# Nanobody design against an HTH luxR-type domain

The target is an HTH luxR-type domain-containing protein from Streptomyces.

Target sequence: MAAGDAVITPGLTRALIDAVRQQRTTHPLHQASGLDTLTGREHDVLIAAASGWSNAEIAERLSIAPTTVKTHVSNILAKIGARARVQAVAFAYESGLIRPAA

Starting nanobody, numbered sequentially along the chain: EVQLQASGGGLVQAGGSLRLSCAASRSIGIGYFFGWYRQAPGKQRELVASIFGYTTTIYPDSVKGRFAISRDNAENTVYLQMNSLKPEDTAVYYCNTEISPRGSFWGQGTQVTVSS

Computed backbone of the complex, before any changes:
């Protein structure tokens, strides 16, 4: 995935299906940028945060220290390029890590 | 809101194995916490295994190495594999799930009896 690719115009320069030079890469959501770099525990912490658990609830249910939860959240934010928890939640839904309740 | 049904209990000799199942009445996501608890007569209910997400499992020392919890999200079912059973494991076993902020849900118990 070309993470540095700038969007110049919506209708990029032509032309044409270009073979689309482009479609060979799967759908952009395979671009799980950042998600691949999370450890298993960081995955579980992100899942808990995106499911609405507070840091205190995460600490209790995963049996880890509250300061450790805080560190995991900080590391997750850095790895996925988020500035705040709400962006990490959005990331979890956009990447397919969490699906909306049916 | 979520109904849980535990099954798989029974009578087994010491050293034997049982597998408990906890089926959920609706689709449950990876964000649900699941726990198996047990309560012997005259004792307080205690956690024997829990699972969250993909990798986080917790076991008290009394069952560590003998019990294993797993989940099958496609089947909406959580399992407890109990090996090397001892008479002290005799209890009613309950499954539980939690999701913030919706709360906590419990299944009916299933009896496990381990004869010496």
């Amino acid at each position: 995935m070309a993470a540095g690719d700038a969007v110049i115009t919506p209708g990029l320069t032509r032309a044409l299906i270009d073979a689309v030079r482009q479609q060979r890469t799967t759908h952009p959501l395979h671009q799980a940028s950042g998600l691949d770099t999370l450890t298993g525990r960081e995955h579980d912490v992100l899942i808990a945060a995106a499911s609405g658990w507070s840091n205190a609830e995460i600490a209790e249910r995963l049996s880890i220290a509250p300061t450790t939860v805080k560190t995991h959240v900080s590391n997750i934010l850095a790895k996925i390029g988020a500035r705040a928890r709400v962006q990490a939640v959005a990331f979890a839904y956009e990447s397919g890590l969490i699906r909306p309740a049916a | 809101e979520v109904q849980l049904q535990a099954s798989g209990g029974g009578l087994v000799q010491a050293g034997g194995s049982l597998r408990l199942s906890c089926a959920a009445s609706r689709s449950i996501g990876i964000g649900y916490f699941f726990g198996w608890y047990r309560q012997a007569p005259g004792k307080q209910r205690e956690l024997v295994a829990s699972i969250f997400g993909y990798t986080t499992t917790i076991y008290p020392d009394s069952v560590k190495g003998r019990f294993a919890i797993s989940r099958d999200n496609a089947e909406n079912t959580v399992y407890l594999q109990m090996n090397s059973l001892k008479p002290e494991d005799t209890a009613v076993y309950y499954c539980n799930t939690e999701i913030s902020p919706r709360g906590s849900f419990w299944g009916q118990g299933t009896q496990v009896t381990v004869s010496s």

All structures and binding effects here come from computation, and none has been measured.

1. The first round pairs I30L in the binder's CDR1 with F52Y in CDR2, and it comes out behind the starting design in the prediction. In the start, binder I30 rests on target I47, while F52 nestles among the target's D44, I47, A48, W53 and L62. The variant has no reliable bound structure. Tyrosine may bring a hydroxyl into a mostly greasy site with no partner for it, though leucine's different branching could also matter. The start remains the parent, the design on which the next swaps are made.

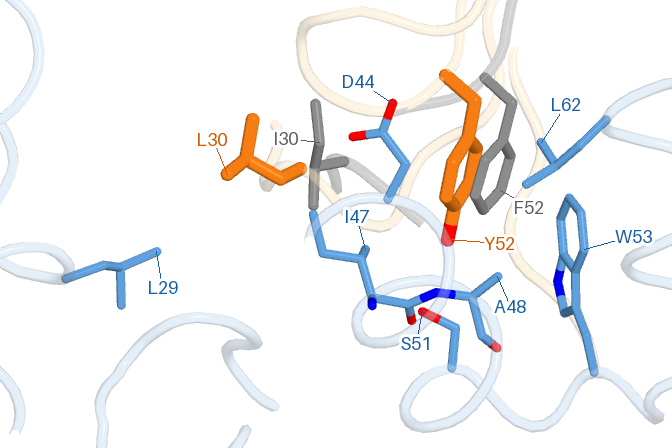
Binder swaps F52Y and I30L near target D44, I47, A48, W53 and L62, with old side chains gray, new ones orange and target residues blue. Each close-up shows one of several predicted models, with close polar atoms joined by dashes; the text counts only contacts that most of the models share.

2. With Y54R/E98F, the prediction puts the design ahead of the parent. In CDR2, arginine keeps the backbone hydrogen bond to target D44 and trades tyrosine's contact with I47 for packing and a hydrogen bond at H43. In CDR3, E98 gives up a salt bridge to target R61, and the new phenyl ring lies against W53, E57 and R61. Binder S104 also picks up a hydrogen bond to R61, while T56 loses touch with L62. A ring covering tryptophan and the flank of an arginine may be worth more than an exposed ion pair, but either swap could be responsible. Both go into the new parent.

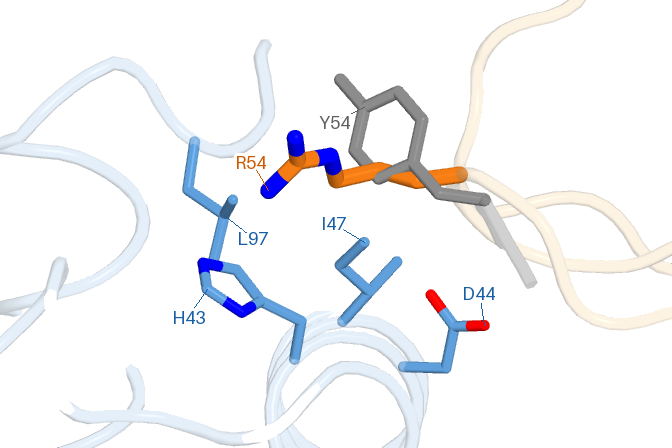
Binder swap Y54R beside target H43, D44, I47 and L97.

3. I58T/F98E falls behind in the prediction. Glutamate at binder position 98 restores the salt bridge to target R61, but the ring's packing and the S104 hydrogen bond disappear. In CDR2, I58 touches target L62 and S63, whereas the smaller, more polar threonine reaches only S63. Binder T56 regains L62, yet both swaps remove nonpolar surface, which plausibly explains the result. The parent stays.

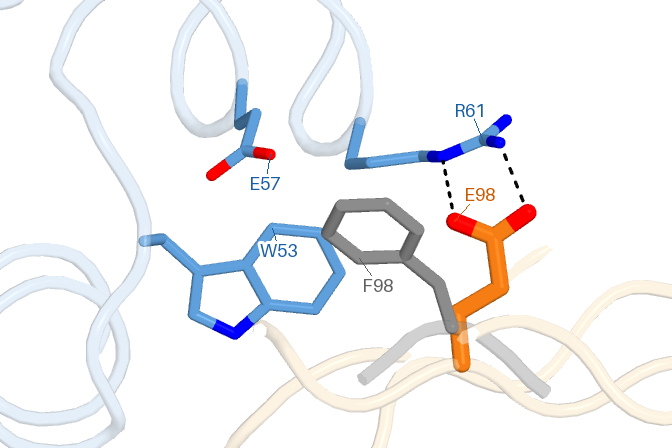
Binder swap F98E with target W53, E57 and R61.

4. Next comes R54K/F98L, which lands far behind the parent in the prediction. No dependable pose emerges, so only the old contacts can guide us. Lysine keeps the charge but lacks the flat guanidinium of R54, which may suit target H43. Leucine stays hydrophobic but lacks the aromatic face that F98 offers target W53 and R61. Shape seems to matter at one or both positions.

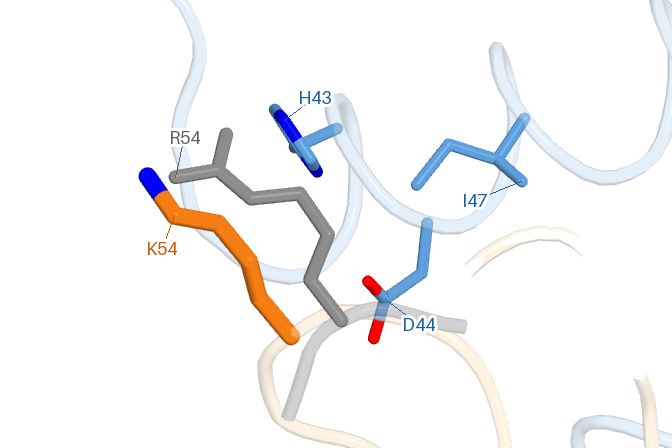
Binder swap R54K next to target H43, D44 and I47.

5. F52L/F98W also comes out far behind in the prediction. The parent's phenylalanines both touch target W53, and the variant cannot be placed with confidence. Leucine may underfill the site around target I47, A48 and L62, and tryptophan may be too broad to lie against W53 and R61. Their separate costs are unknown.

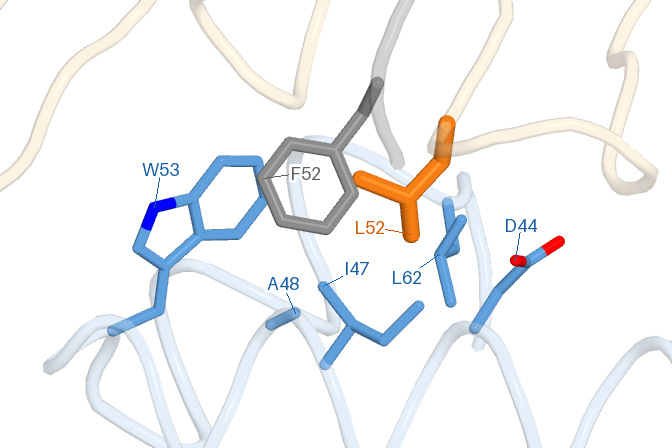
Binder swap F52L among target D44, I47, A48, W53 and L62.

6. For F33P/R54L, the prediction places the variant well behind the parent, by a large margin. Binder F33 in CDR1 spans target W53 and R61, while proline reaches only W53. Leucine at 54 keeps the packing on target H43 and the backbone bond to D44, but its side chain cannot hydrogen bond to H43. Binder T55 gains a contact with target G40. The lost interactions may account for the drop, and proline could also distort the backbone where CDR1 joins the framework.

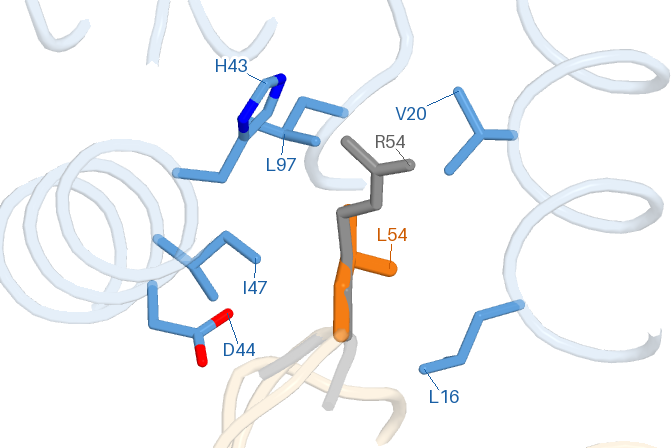
Binder swap R54L near target H43, D44, I47 and L97, with the old binder laid onto the new pose.

7. On its own, I58R comes out behind in the prediction. Arginine still touches target S63 but loses L62, just as threonine does in round 3. Since nothing else is swapped, the cost belongs to this position. A compact hydrophobic side chain probably suits the target's leucine better than a long charged one, so I58 stays.

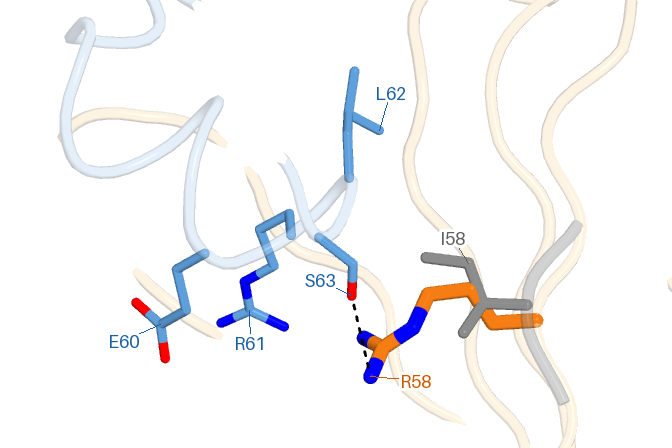
Binder swap I58R alongside target E60, R61, L62 and S63.

8. Swapping in tryptophans with F33W/F52W leaves the design far behind in the prediction. The original rings both meet target W53, with F33 extending to R61 and F52 to the helix carrying D44, I47 and A48. No trustworthy complex is found for the variant. Crowding is a reasonable guess, since both larger rings would need room around the same target residue.

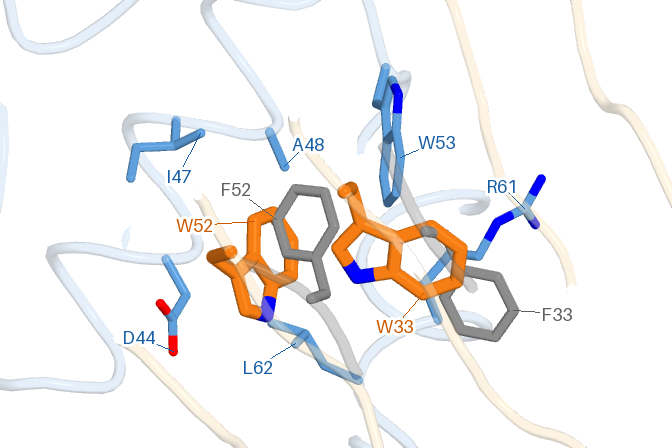
Binder swaps F52W and F33W around target D44, I47, A48, W53, R61 and L62.

9. The CDR1 swap G29E moves ahead of the parent in the prediction. Neither glycine nor glutamate holds a steady contact with the target, and the one gain lies in CDR2, where T55 hydrogen bonds to the backbone of target G40. The contacts don't really explain the result. Replacing glycine might restrain the loop, or the charge might act at a distance. E29 is carried forward.

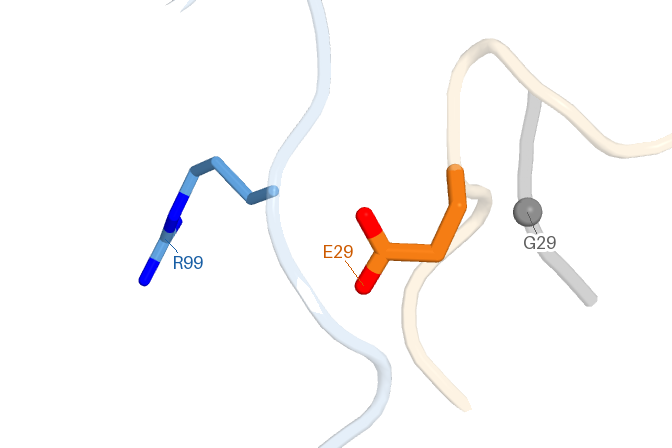
Binder swap G29E, shown with target R99.

10. G31R/S100D comes out behind the new parent in the prediction. Binder G31 in CDR1 only grazes target I47, S51 and W53, and arginine there touches A101 near the target's C terminus instead. In CDR3, S100 hydrogen bonds to the backbone of target G52 and leans on W53. Aspartate exchanges both for a salt bridge to R61, and binder T56 again meets L62. A charged aspartate cannot donate a hydrogen bond to a backbone carbonyl as serine can, which may be the problem, although G31R could share the blame.

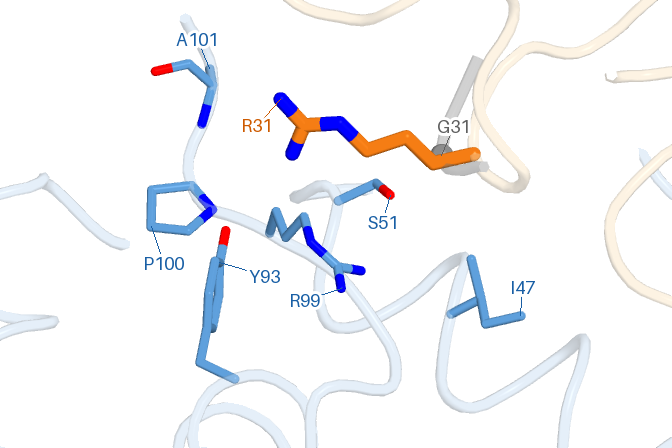
Binder swap G31R with target I47, S51, Y93, R99, P100 and A101.

11. With T55S, the design draws level with the parent in the prediction. Serine preserves both the backbone and side-chain hydrogen bonds to target D44, though the bond to the G40 backbone goes. The hydroxyl therefore looks more important than threonine's methyl group, and the G40 bond seems unlikely to explain the gain in round 9. The parent keeps T55.

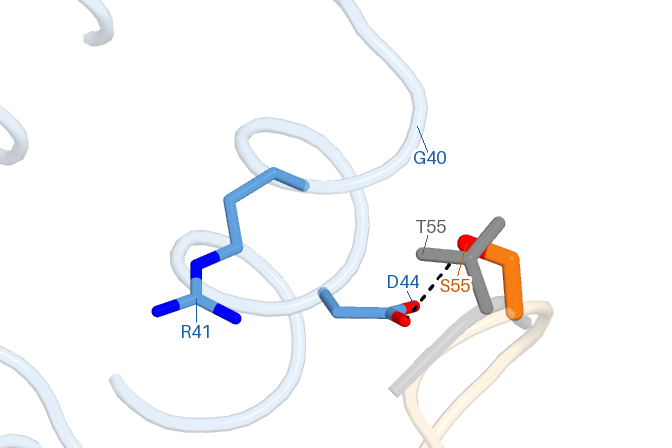
Binder swap T55S beside target G40, R41 and D44.

12. The prediction for F33L/S100N comes out ahead. Leucine at binder position 33 touches target W53 and R61 just as phenylalanine does, so an aromatic ring appears unnecessary there. Asparagine at 100 keeps the W53 packing and the hydrogen bond to the G52 backbone, and adds one to the backbone of target S51. Binder T56 also packs against L62. The neutral amide seems well suited to the carbonyls exposed at the end of the target's helix, although neither swap is tested alone. Both enter the parent.

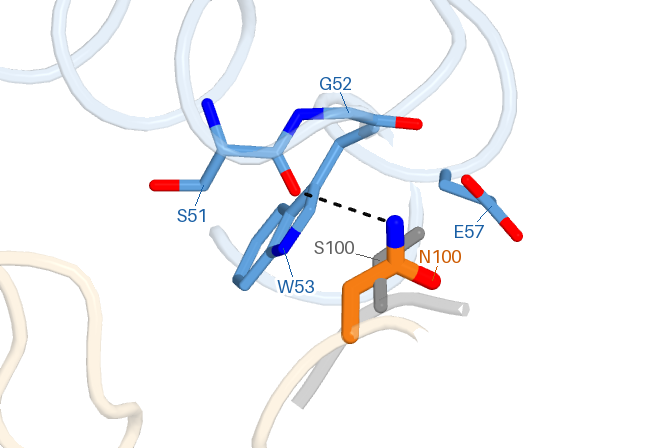
Binder swap S100N near target S51, G52, W53 and E57.

13. G53R, in CDR2, drops far behind in the prediction. The binder's glycine just brushes target D44 and I47, and with arginine in its place no convincing pose is obtained. Such light contact need not mean spare room. Glycine may let the loop lie close to the helix, or permit a backbone turn that other residues find difficult.

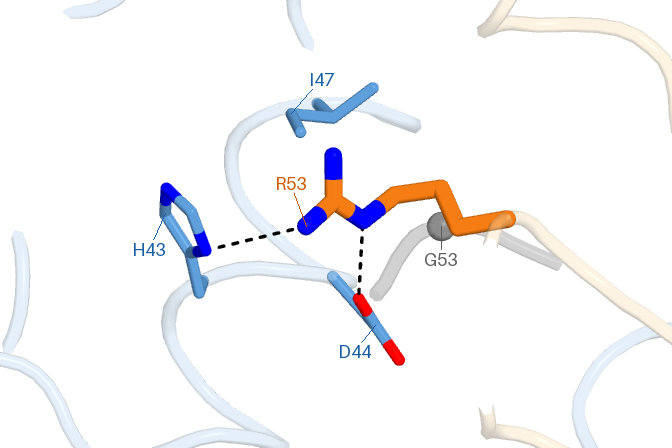
Binder swap G53R facing target H43, D44 and I47.

14. Combining F52L/N100K puts the design far behind the parent in the prediction. Here there is a pose to inspect: binder L52 retains target A48, W53 and L62 but no longer reaches D44 or I47, consistent with the underfilling suspected in round 5. K100 packs against target G52, W53 and E57 and forms a salt bridge with E57, but loses the hydrogen bonds to the S51 and G52 backbone. Binder T56 adds packing on D44. As in rounds 3 and 10, a new salt bridge fails to rescue a variant that gives up close-fitting contacts.

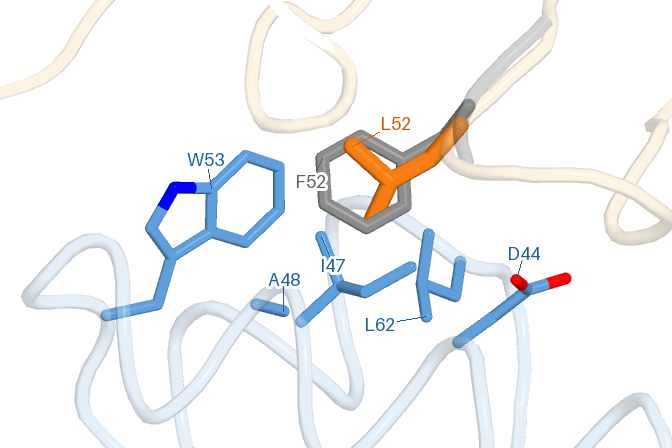
Binder swap F52L with target D44, I47, A48, W53 and L62.

15. G53Y/R54V is far behind in the prediction. In the current parent, binder R54 packs on target H43 and keeps its backbone bond to D44, though the hydrogen bond to H43 is no longer seen. The variant yields no credible arrangement with the target. A bulky residue at 53 may be enough, judging by round 13, and the short, branched valine could further disturb the loop.

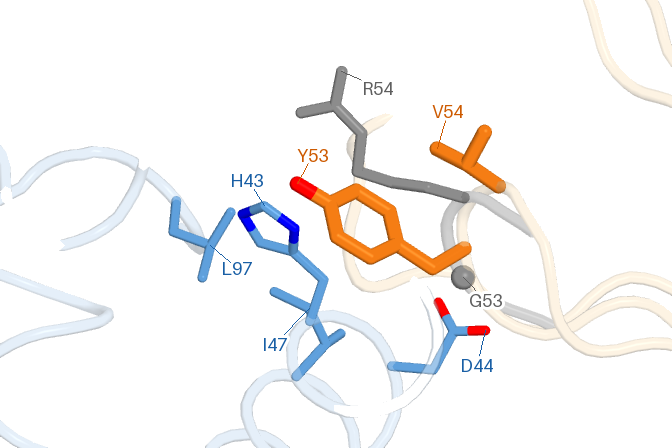
Binder swaps G53Y and R54V near target H43, D44, I47 and L97.

16. With F52M/T56P, the prediction leaves the variant far behind, and its position on the target is uncertain. Binder T56 hydrogen bonds to target D44 through both backbone and side chain, and touches L62. Proline has neither an amide hydrogen nor a hydroxyl to offer that aspartate. Methionine, meanwhile, puts a flexible chain where F52 supplies a rigid ring. Either change could undo the CDR2 fit, and the parent stands.

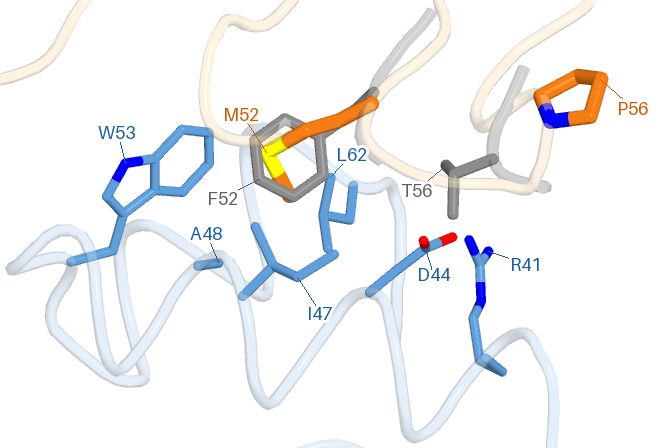
Binder swaps F52M and T56P with target R41, D44, I47, A48, W53 and L62.

The best design overall is the one from round 12, carrying G29E/F33L/Y54R/E98F/S100N. It comes out far ahead of the start in the prediction, with a modelled interface of moderate confidence.

Final sequence: EVQLQASGGGLVQAGGSLRLSCAASRSIEIGYLFGWYRQAPGKQRELVASIFGRTTTIYPDSVKGRFAISRDNAENTVYLQMNSLKPEDTAVYYCNTFINPRGSFWGQGTQVTVSS

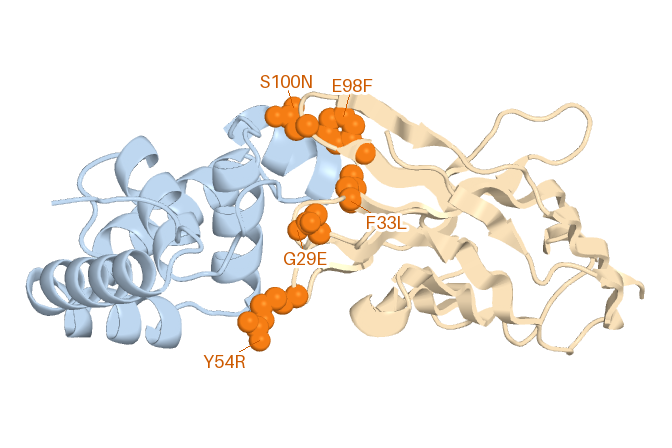
The whole final complex, with the target pale blue, the binder pale orange and the side chains that differ from the start as orange spheres.

The predictions favor a binder that surrounds target D44 with hydrogen bond donors and covers the nonpolar patch beside it. CDR2 supplies the donors through the backbone of residues 54 to 56 and the hydroxyls at 55 and 56, with serine or threonine serving equally at 55. They favor glycine at binder position 53, isoleucine at 58 against target L62, and phenylalanine at 52 among target I47, A48, W53 and L62. Every variant that replaces F52 falls behind, though each carries a second swap. Binder I30 adds packing on I47.

Around target W53 and R61, the preferred designs have leucine at binder position 33 and phenylalanine at 98, with asparagine at 100 reaching the S51 and G52 backbone and arginine at 54 lying on H43. These four choices are supported only in pairs, while E29 helps by itself for reasons that remain unclear. The predictions argue against bulk at 53, polar replacements at 58 and, less directly, proline at 33 or 56, tryptophan around target W53, and trading packing or backbone hydrogen bonds for a surface salt bridge.